The target is a DJ-1/PfpI family protein from Paenibacillus odorifer.

Target sequence: MRKEVLMFLSNGYADWESGYISAELNKPESEYKVSTVALTSDNVKSMGGFTVVPDYTIDSLPAQYEMLILIGGTGWKDNSAITPVIEKCLQESVPIAAICDATTFFG

Starting nanobody, numbered sequentially along the chain like the target: QVQLQESGGGLVQAGGSLRLSCAASGNIDNIISYGWYRQAPGKEREFVAGIVLTLPNYADSVKGRFTISRDNAKNTVYLQMNSLKPEDTAVYYCAARDLMTGAEYWGQGTQVTVSS

The two are predicted to dock like this:
Amino acid sequence: MRKEVLMFLSNGYADWESGYISAELNKPESEYKVSTVALTSDNVKSMGGFTVVPDYTIDSLPAQYEMLILIGGTGWKDNSAITPVIEKCLQESVPIAAICDATTFFG
Amino acid sequence: QVQLQESGGGLVQAGGSLRLSCAASGNIDNIISYGWYRQAPGKEREFVAGIVLTLPNYADSVKGRFTISRDNAKNTVYLQMNSLKPEDTAVYYCAARDLMTGAEYWGQGTQVTVSS
């Protein structure tokens, strides 16, 4: 079973960030698979206009995963509800990667 | 523009070890992944190992023998190759991918020769 990596997407997320990272991690011979996470079960619209149905919400995460990736984009200041997930990752030593605009959330 | 410079290749006996280095320079702030590929004479280039963010990934033929790592302070990616076999003989190339443009960059390659 491939190791699960969670990719957090919010409305206005940067298509190229999610696209290049997920394509690299989802390659056929990869040890990883990427699943998407959103704040709610509502569909998420990308900056490029694509609509994504999230695999998980912040309230329905799998018990174990290898990394949480925070994809950048417009409106990142509105994602405060992700904070408990980030805190849990820190407590459990799950790596967090924040890409571009997502880094502004930390500080 | 990104430049990649491999080093550390050479001749080694089967069962031995080598560490390859790939020094990255230039506009590297947006490089999201690095990879090692190899090409033996008369064969197609094949994936060996890669690292996306901090997540390593390996071809089945090298799992348990090779380890990829990076040193961000030196902007260098390493491939530690242990338990080398004659079939590991190849030119090894470093590659990098830019997150913003999708551009791929390649080094010039370093020869690894494993004698039986």
């Amino acid at each position: 079973m491939r190791k699960e990596v969670l990719m957090f997407l919010s409305n206005g997320y940067a298509d190229w960030e999610s696209g290049y990272i997920s394509a690299e991690l989802n390659k056929p011979e990869s040890e990883y698979k990427v699943s998407t996470v959103a704040l709610t079960s509502d569909n998420v619209k990308s900056m490029g206009g694509f609509t994504v149905v999230p695999d998980y919400t912040i309230d329905s995460l799998p018990a174990q995963y290898e990394m949480l990736i925070l994809i950048g984009g417009t409106g990142w200041k509105d994602n405060s509800a992700i904070t408990p997930v980030i805190e849990k990752c820190l407590q459990e030593s799950v790596p967090i990667a924040a890409i571009c605009d997502a880094t502004t959330f930390f500080g | 523009q990104v430049q990649l410079q491999e080093s550390g290749g050479g001749l080694v006996q089967a069962g031995g070890s080598l560490r390859l280095s790939c020094a990255a320079s230039g506009n590297i702030d947006n490089i999201i992944s690095y990879g090692w590929y190899r090409q033996a004479p008369g064969k197609e280039r094949e994936f060996v190992a890669g690292i996306v963010l901090t997540l390593p990934n390996y071809a089945d033929s090298v799992k348990g023998r090779f380890t990829i790592s990076r040193d961000n302070a030196k902007n260098t990616v390493y491939l530690q190759m242990n338990s080398l076999k004659p079939e590991d003989t190849a030119v090894y190339y470093c590659a990098a991918r830019d997150l913003m443009t999708g551009a791929e960059y390649w080094g010039q390659g370093t020869q690894v020769t494993v004698s039986s």

All structures and binding outcomes described here came from computational prediction, not from measurement.

The first mutant carried S33P in CDR1, and it was predicted to engage the target less well than the starting design, which remained the incumbent. The binder's Ser33 had only grazed the target's Glu24, yet with proline the complex could not be modelled reliably. Since so little contact was at stake, the cost may have come from proline constraining the backbone.

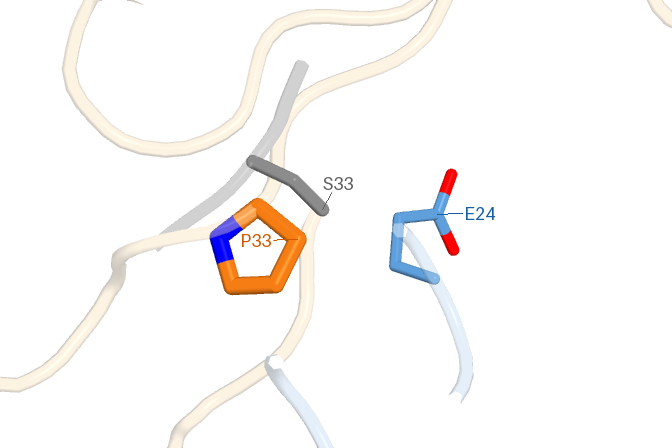
S33P near the target's Glu24, with the old side chain in gray, the new one in orange and target residues in blue. Throughout, dashed lines are the polar contacts of just the one model drawn; the description keeps to bonds found in a majority of the models.

With P56T introduced in CDR2, the predicted affinity held about steady. The binder's Pro56 had hydrogen-bonded through its backbone to the target's Tyr32, and threonine did the same, as one might expect of a main-chain interaction. The incumbent kept its proline.

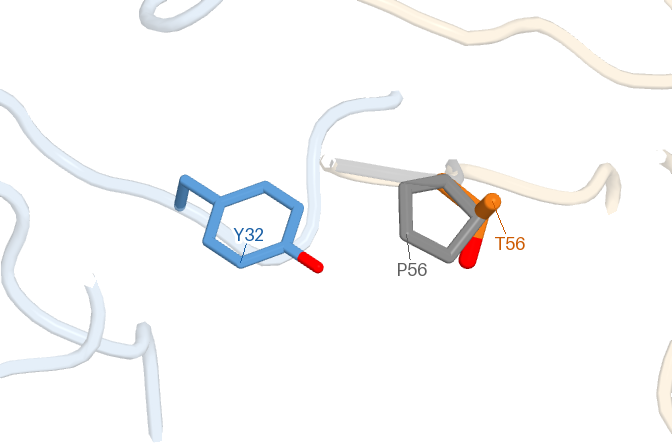
P56T and the target's Tyr32.

The sequence containing N57R, also in CDR2, was predicted to bind more loosely. The binder's Asn57 had rested on the target's Ser30 and hydrogen-bonded to the backbone of Glu31. Arginine instead met the target's Tyr32 and formed a salt bridge with Glu24, but came close to the like-charged Lys27. Several binder contacts elsewhere lapsed, including the backbone hydrogen bond from Thr101 to the target's Tyr20. The new salt bridge apparently did not pay for these changes.

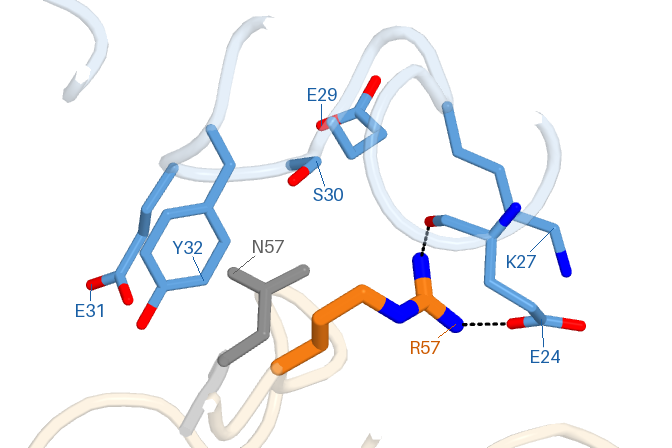
N57R with the target's Glu24, Lys27, Glu29, Ser30, Glu31 and Tyr32.

With P56W installed, the nanobody was computed to be an inferior binder. The backbone hydrogen bond to the target's Tyr32 survived again, but the large indole found no packing of its own. The binder's Ser33 moved onto the target's Glu24, while its Thr101 lost the bond to Tyr20, suggesting that the extra bulk shifted the fit.

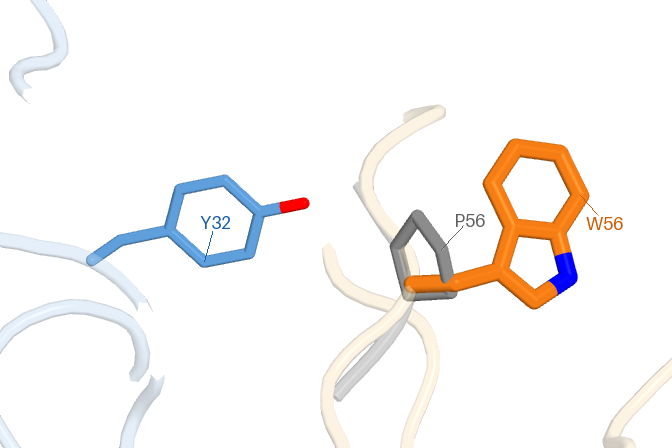
P56W and the target's Tyr32.

With V52I and P56W in place together, modelled engagement was far worse than the incumbent's. The binder's Val52 had sat against Glu24 and Leu25 on a target helix, and this mutant could not be placed with any certainty. Because tryptophan alone had done less harm, isoleucine probably added to the damage, perhaps by crowding a snug site.

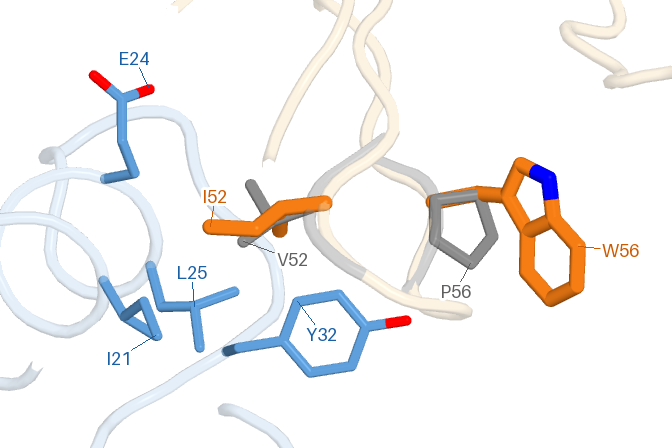
V52I and P56W with the target's Ile21, Glu24, Leu25 and Tyr32.

When V52N was introduced alone, the predicted affinity fell steeply, and again no dependable complex emerged. Asparagine is near valine in size, but would put a polar amide against the target's Leu25. Both substitutions fit the idea that this position needs a small, nonpolar side chain.

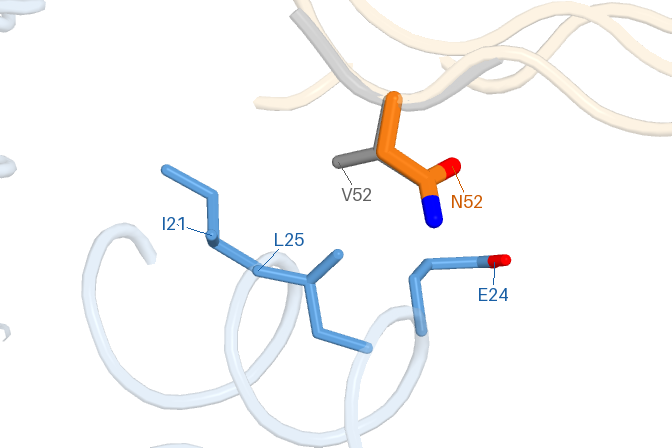
V52N laid onto the earlier design's pose, with the target's Ile21, Glu24 and Leu25.

The mutant combining L55E and N57Y in CDR2 was expected to bind far more loosely. The binder's Leu55 had nestled among the target's Val5, Leu25, Tyr32 and Met67, and burying a carboxylate in such a hydrophobic pocket should be costly. That made glutamate the chemical suspect, although this mutant gave no trustworthy structure and could not separate the two mutations.

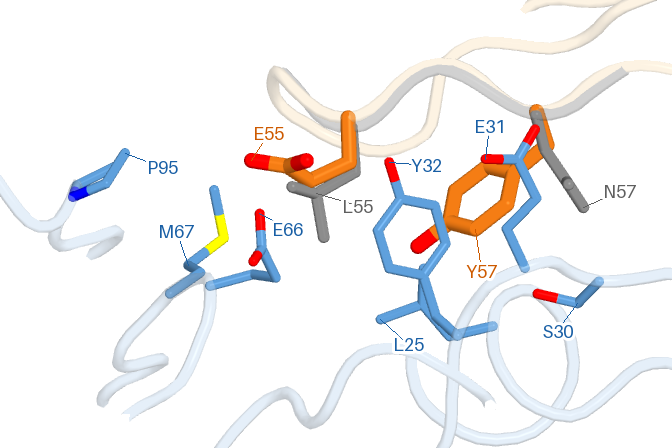
N57Y and L55E laid onto the earlier design's pose, with the target's Leu25, Ser30, Glu31, Tyr32, Glu66, Met67 and Pro95.

With M100E installed in CDR3, the model gave a roughly equivalent binder. The binder's Met100 had lain against the target's Trp16, which glutamate only brushed, and the neighbouring Thr101 lost its hydrogen bond to the target's Tyr20. Neither contact seemed essential here. The starting design stayed the incumbent.

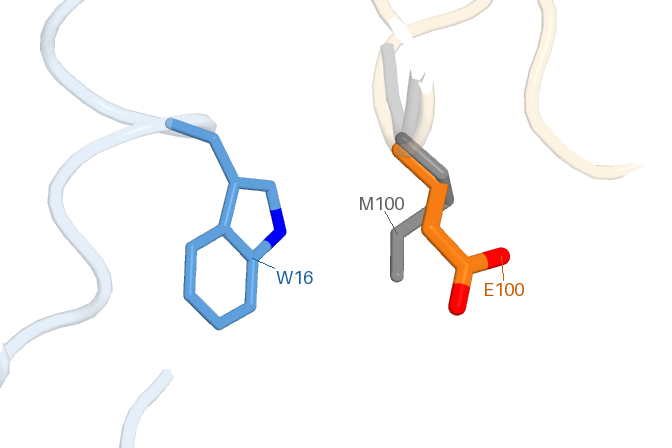
M100E and the target's Trp16.

With S33K and N57Y in place, the target was predicted to be engaged far better, and this mutant became the incumbent. Where serine had hardly reached the target's Glu24, the binder's Lys33 lay against it and formed a salt bridge, despite the target's Lys27 nearby. The binder's Tyr57 gave up asparagine's hydrogen bond but spread along the target's Glu29, Ser30, Glu31 and Tyr32, a mostly loop surface that a broad ring could cover well. The binder's Val52 and Lys63 lost contact with the target's Glu24 and Glu31, respectively. Either mutation, or both, could have supplied the gain.

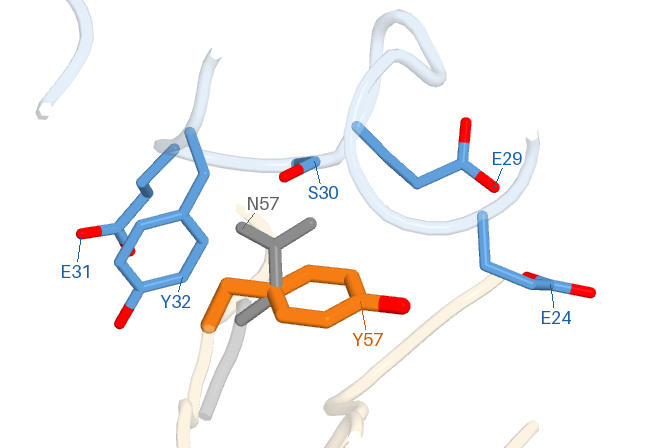
N57Y with the target's Glu24, Glu29, Ser30, Glu31 and Tyr32.

With L55V introduced into this new incumbent, the computed affinity dropped sharply, and the binding mode became uncertain. Valine is hydrophobic but shorter than leucine and branched closer to the backbone, so it probably could not fill the pocket formed by the target's Val5, Leu25, Tyr32 and Met67.

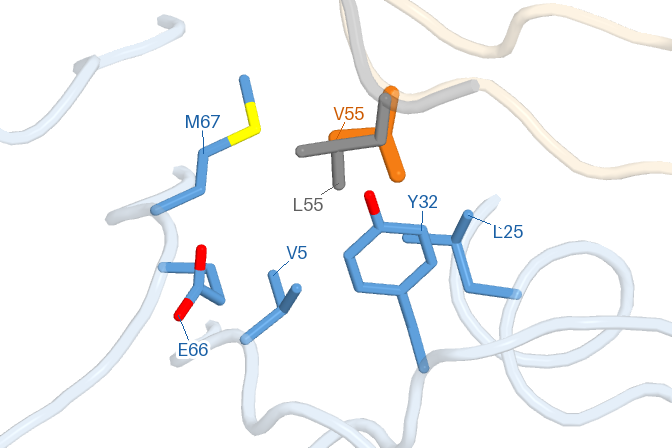
L55V with the target's Val5, Leu25, Tyr32, Glu66 and Met67.

The sequence containing the reversion Y57N, with Lys33 retained, was predicted to bind far more loosely. Asparagine recovered its hydrogen bond to the backbone of the target's Glu31 and touched Tyr32, but covered less of the loop. The binder's Phe47 also left the target's Glu29, and its Tyr58 lost a backbone hydrogen bond to Glu31. This isolated the tyrosine as important, apparently both for its own contacts and for supporting its neighbours.

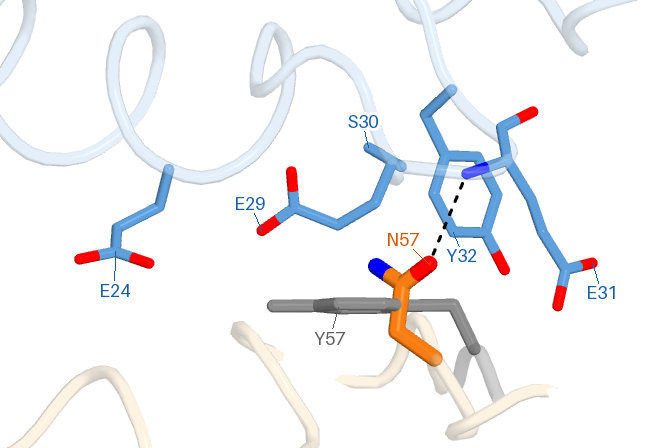
Y57N with the target's Glu24, Glu29, Ser30, Glu31 and Tyr32.

With T54V and Y57N installed in CDR2, the nanobody was modelled as a far inferior binder. Val54 gained packing against the target's Met67 and Pro95, where threonine had merely skimmed Met67. However, the binder's Asn57 again covered little of the loop, and its Arg97 lost a salt bridge to the target's Glu24. The reversion alone had been very costly, so valine could only be said not to have rescued it.

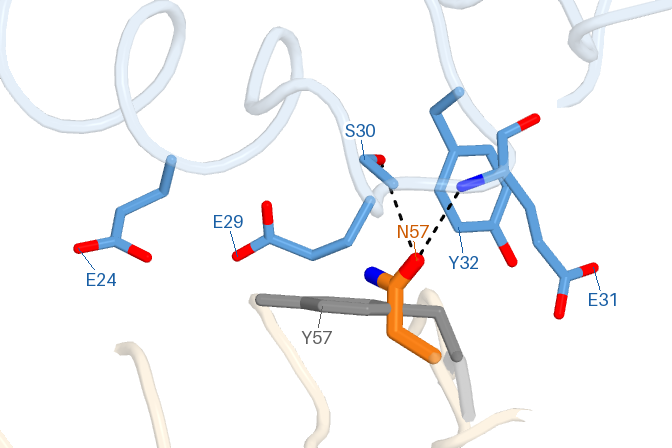
Y57N with the target's Glu24, Glu29, Ser30, Glu31 and Tyr32.

With T54Y and the CDR3 mutation G102A in place, predicted engagement was far poorer than the incumbent's. Tyr54 made no more of the target's Met67 than threonine had, and Ala102 lost glycine's faint contact with the target's Tyr20. Elsewhere the binder's Ile32 left the target's Ile21, and its Tyr58 lost the bond to Glu31. The added bulk bought no packing, but neither mutation could be blamed individually.

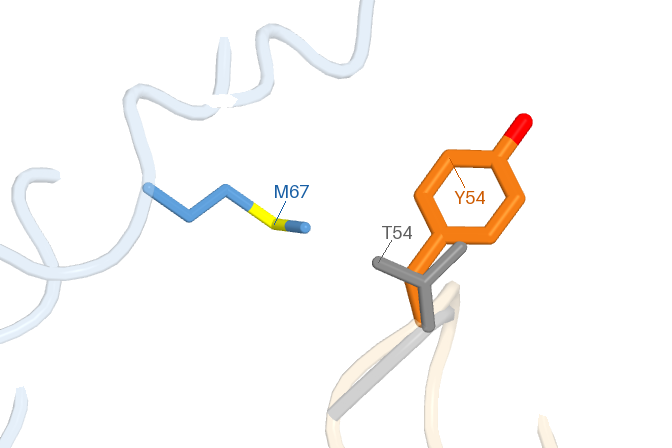
T54Y and the target's Met67.

With G102R introduced alone, the modelled affinity fell a long way. Arginine found no lasting partner on the target, and distant contacts lapsed, those of the binder's Phe47, Tyr57 and Tyr58 with the target's Glu29, Tyr32 and Glu31, respectively. The local contacts did not explain this. Possibly CDR3 needs glycine's backbone freedom, which would also fit the alanine mutant.

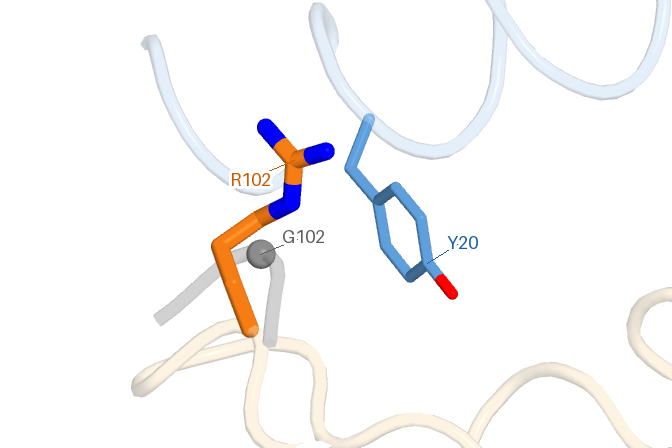
G102R and the target's Tyr20.

The mutant containing K33P and L55M was computed to bind far more loosely and had no convincing placement on the target. Proline could not make the binder's salt bridge from position 33 to the target's Glu24, and methionine put a flexible, unbranched chain where leucine had fitted the pocket. Proline had already hurt at this position, so methionine's share remained unknown.

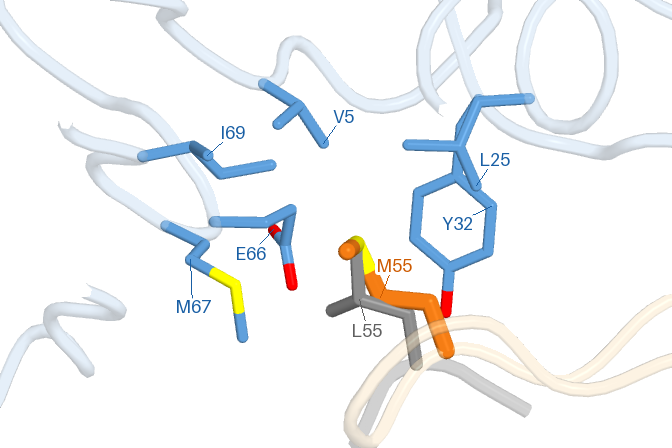
L55M with the target's Val5, Leu25, Tyr32, Glu66, Met67 and Ile69.

With L99F and T101G installed in CDR3, the prediction was for an inferior binder. The binder's Leu99 had contacted the target's Glu17 and Ile21. Phenylalanine kept Glu17 and reached the target's Trp16, Tyr20 and Ile99, but left Ile21. Gly101 lacked threonine's backbone hydrogen bond to the target's Tyr20. Wider contact was thus no guarantee of improvement, though the fault could have lain with the ring or with a floppier loop.

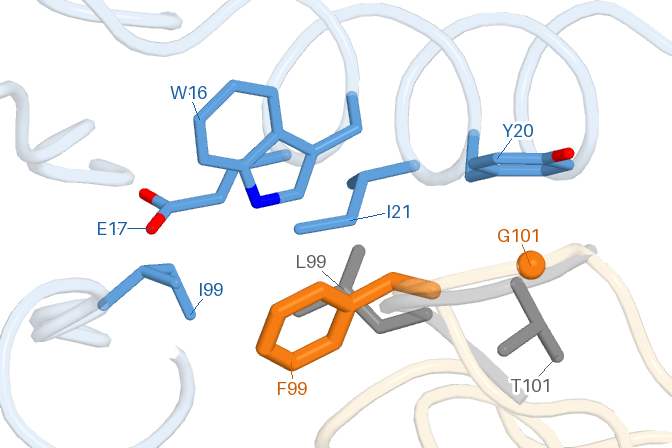
L99F and T101G with the target's Trp16, Glu17, Tyr20, Ile21 and Ile99.

With I32F in place in CDR1, the target was predicted to be engaged better, and this mutant became the incumbent. The binder's Ile32 had lain against the target's Tyr20 and Ile21, and phenylalanine kept both while extending to Glu24, a turn further along the helix. The binder's Arg97 and Leu99 also settled against Tyr20. Fuller coverage of this helix face probably outweighed Arg97's lost packing with Glu24 and the approach of the binder's Glu104 to that same acidic residue.

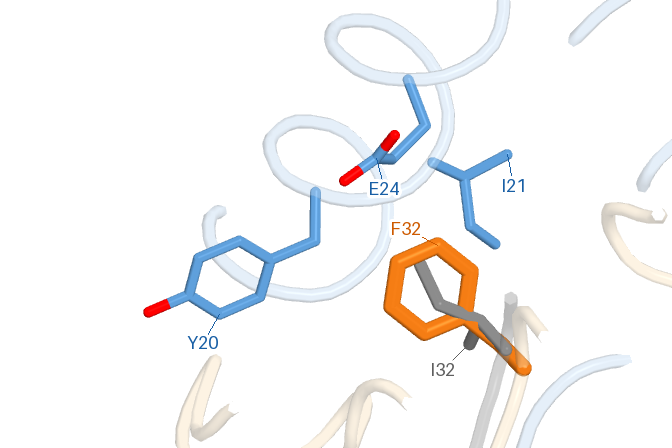
I32F with the target's Tyr20, Ile21 and Glu24.

With Y57N introduced on the Phe32 background, the predicted affinity fell. Asparagine touched the target's Ser30 and Glu31 and hydrogen-bonded to the Glu31 backbone, but lacked tyrosine's reach to Glu29 and Tyr32. The binder's Phe47 again left the target's Glu29. The ring's broad coverage still seemed worth more than the amide's hydrogen bond, and the incumbent stood.

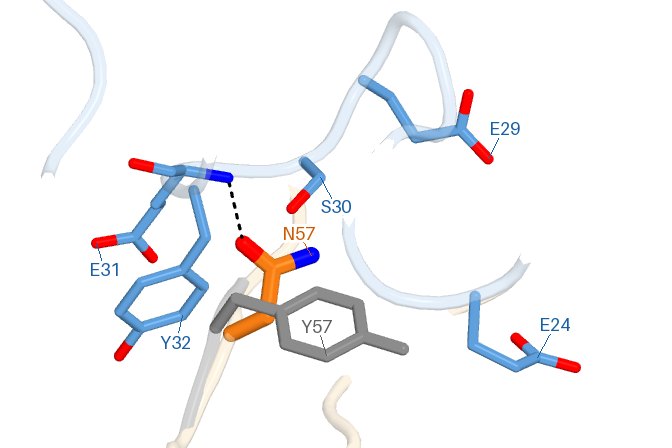
Y57N with the target's Glu24, Glu29, Ser30, Glu31 and Tyr32.

The best design therefore carried I32F, S33K and N57Y. It was predicted to bind far better than the starting nanobody, with a confidently modelled interface.

Final sequence: QVQLQESGGGLVQAGGSLRLSCAASGNIDNIFKYGWYRQAPGKEREFVAGIVLTLPYYADSVKGRFTISRDNAKNTVYLQMNSLKPEDTAVYYCAARDLMTGAEYWGQGTQVTVSS

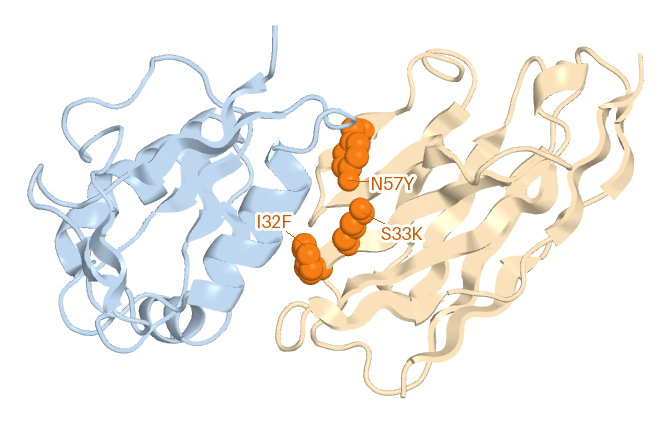
The whole final complex, with the target in pale blue, the binder in pale orange and the side chains that differ from the start as orange spheres.

For this target, the predictions favored a closely fitted hydrophobic CDR2, with the binder's Leu55 in the pocket of Val5, Leu25, Tyr32 and Met67, its Val52 against Leu25, and its Leu53 against Met67 and Ile69. They favored aromatic rings at two binder positions, Tyr57 along the target's Glu29 to Tyr32 and Phe32 across the helix face of Tyr20, Ile21 and Glu24, with the binder's Leu99 alongside. The best design also met the target's Glu24 with positive charge from Lys33 and Arg97, although the lysine's own contribution was never isolated.

Binder position 56 tolerated threonine and position 100 tolerated glutamate, without gain. The predictions argued against changing the size or polarity of the binder's Val52 or Leu55, and against proline at 33, tryptophan at 56, arginine or asparagine in place of Tyr57, and replacing Gly102. Added bulk was favored where it extended an existing patch of contact while leaving the rest of the interface largely in place.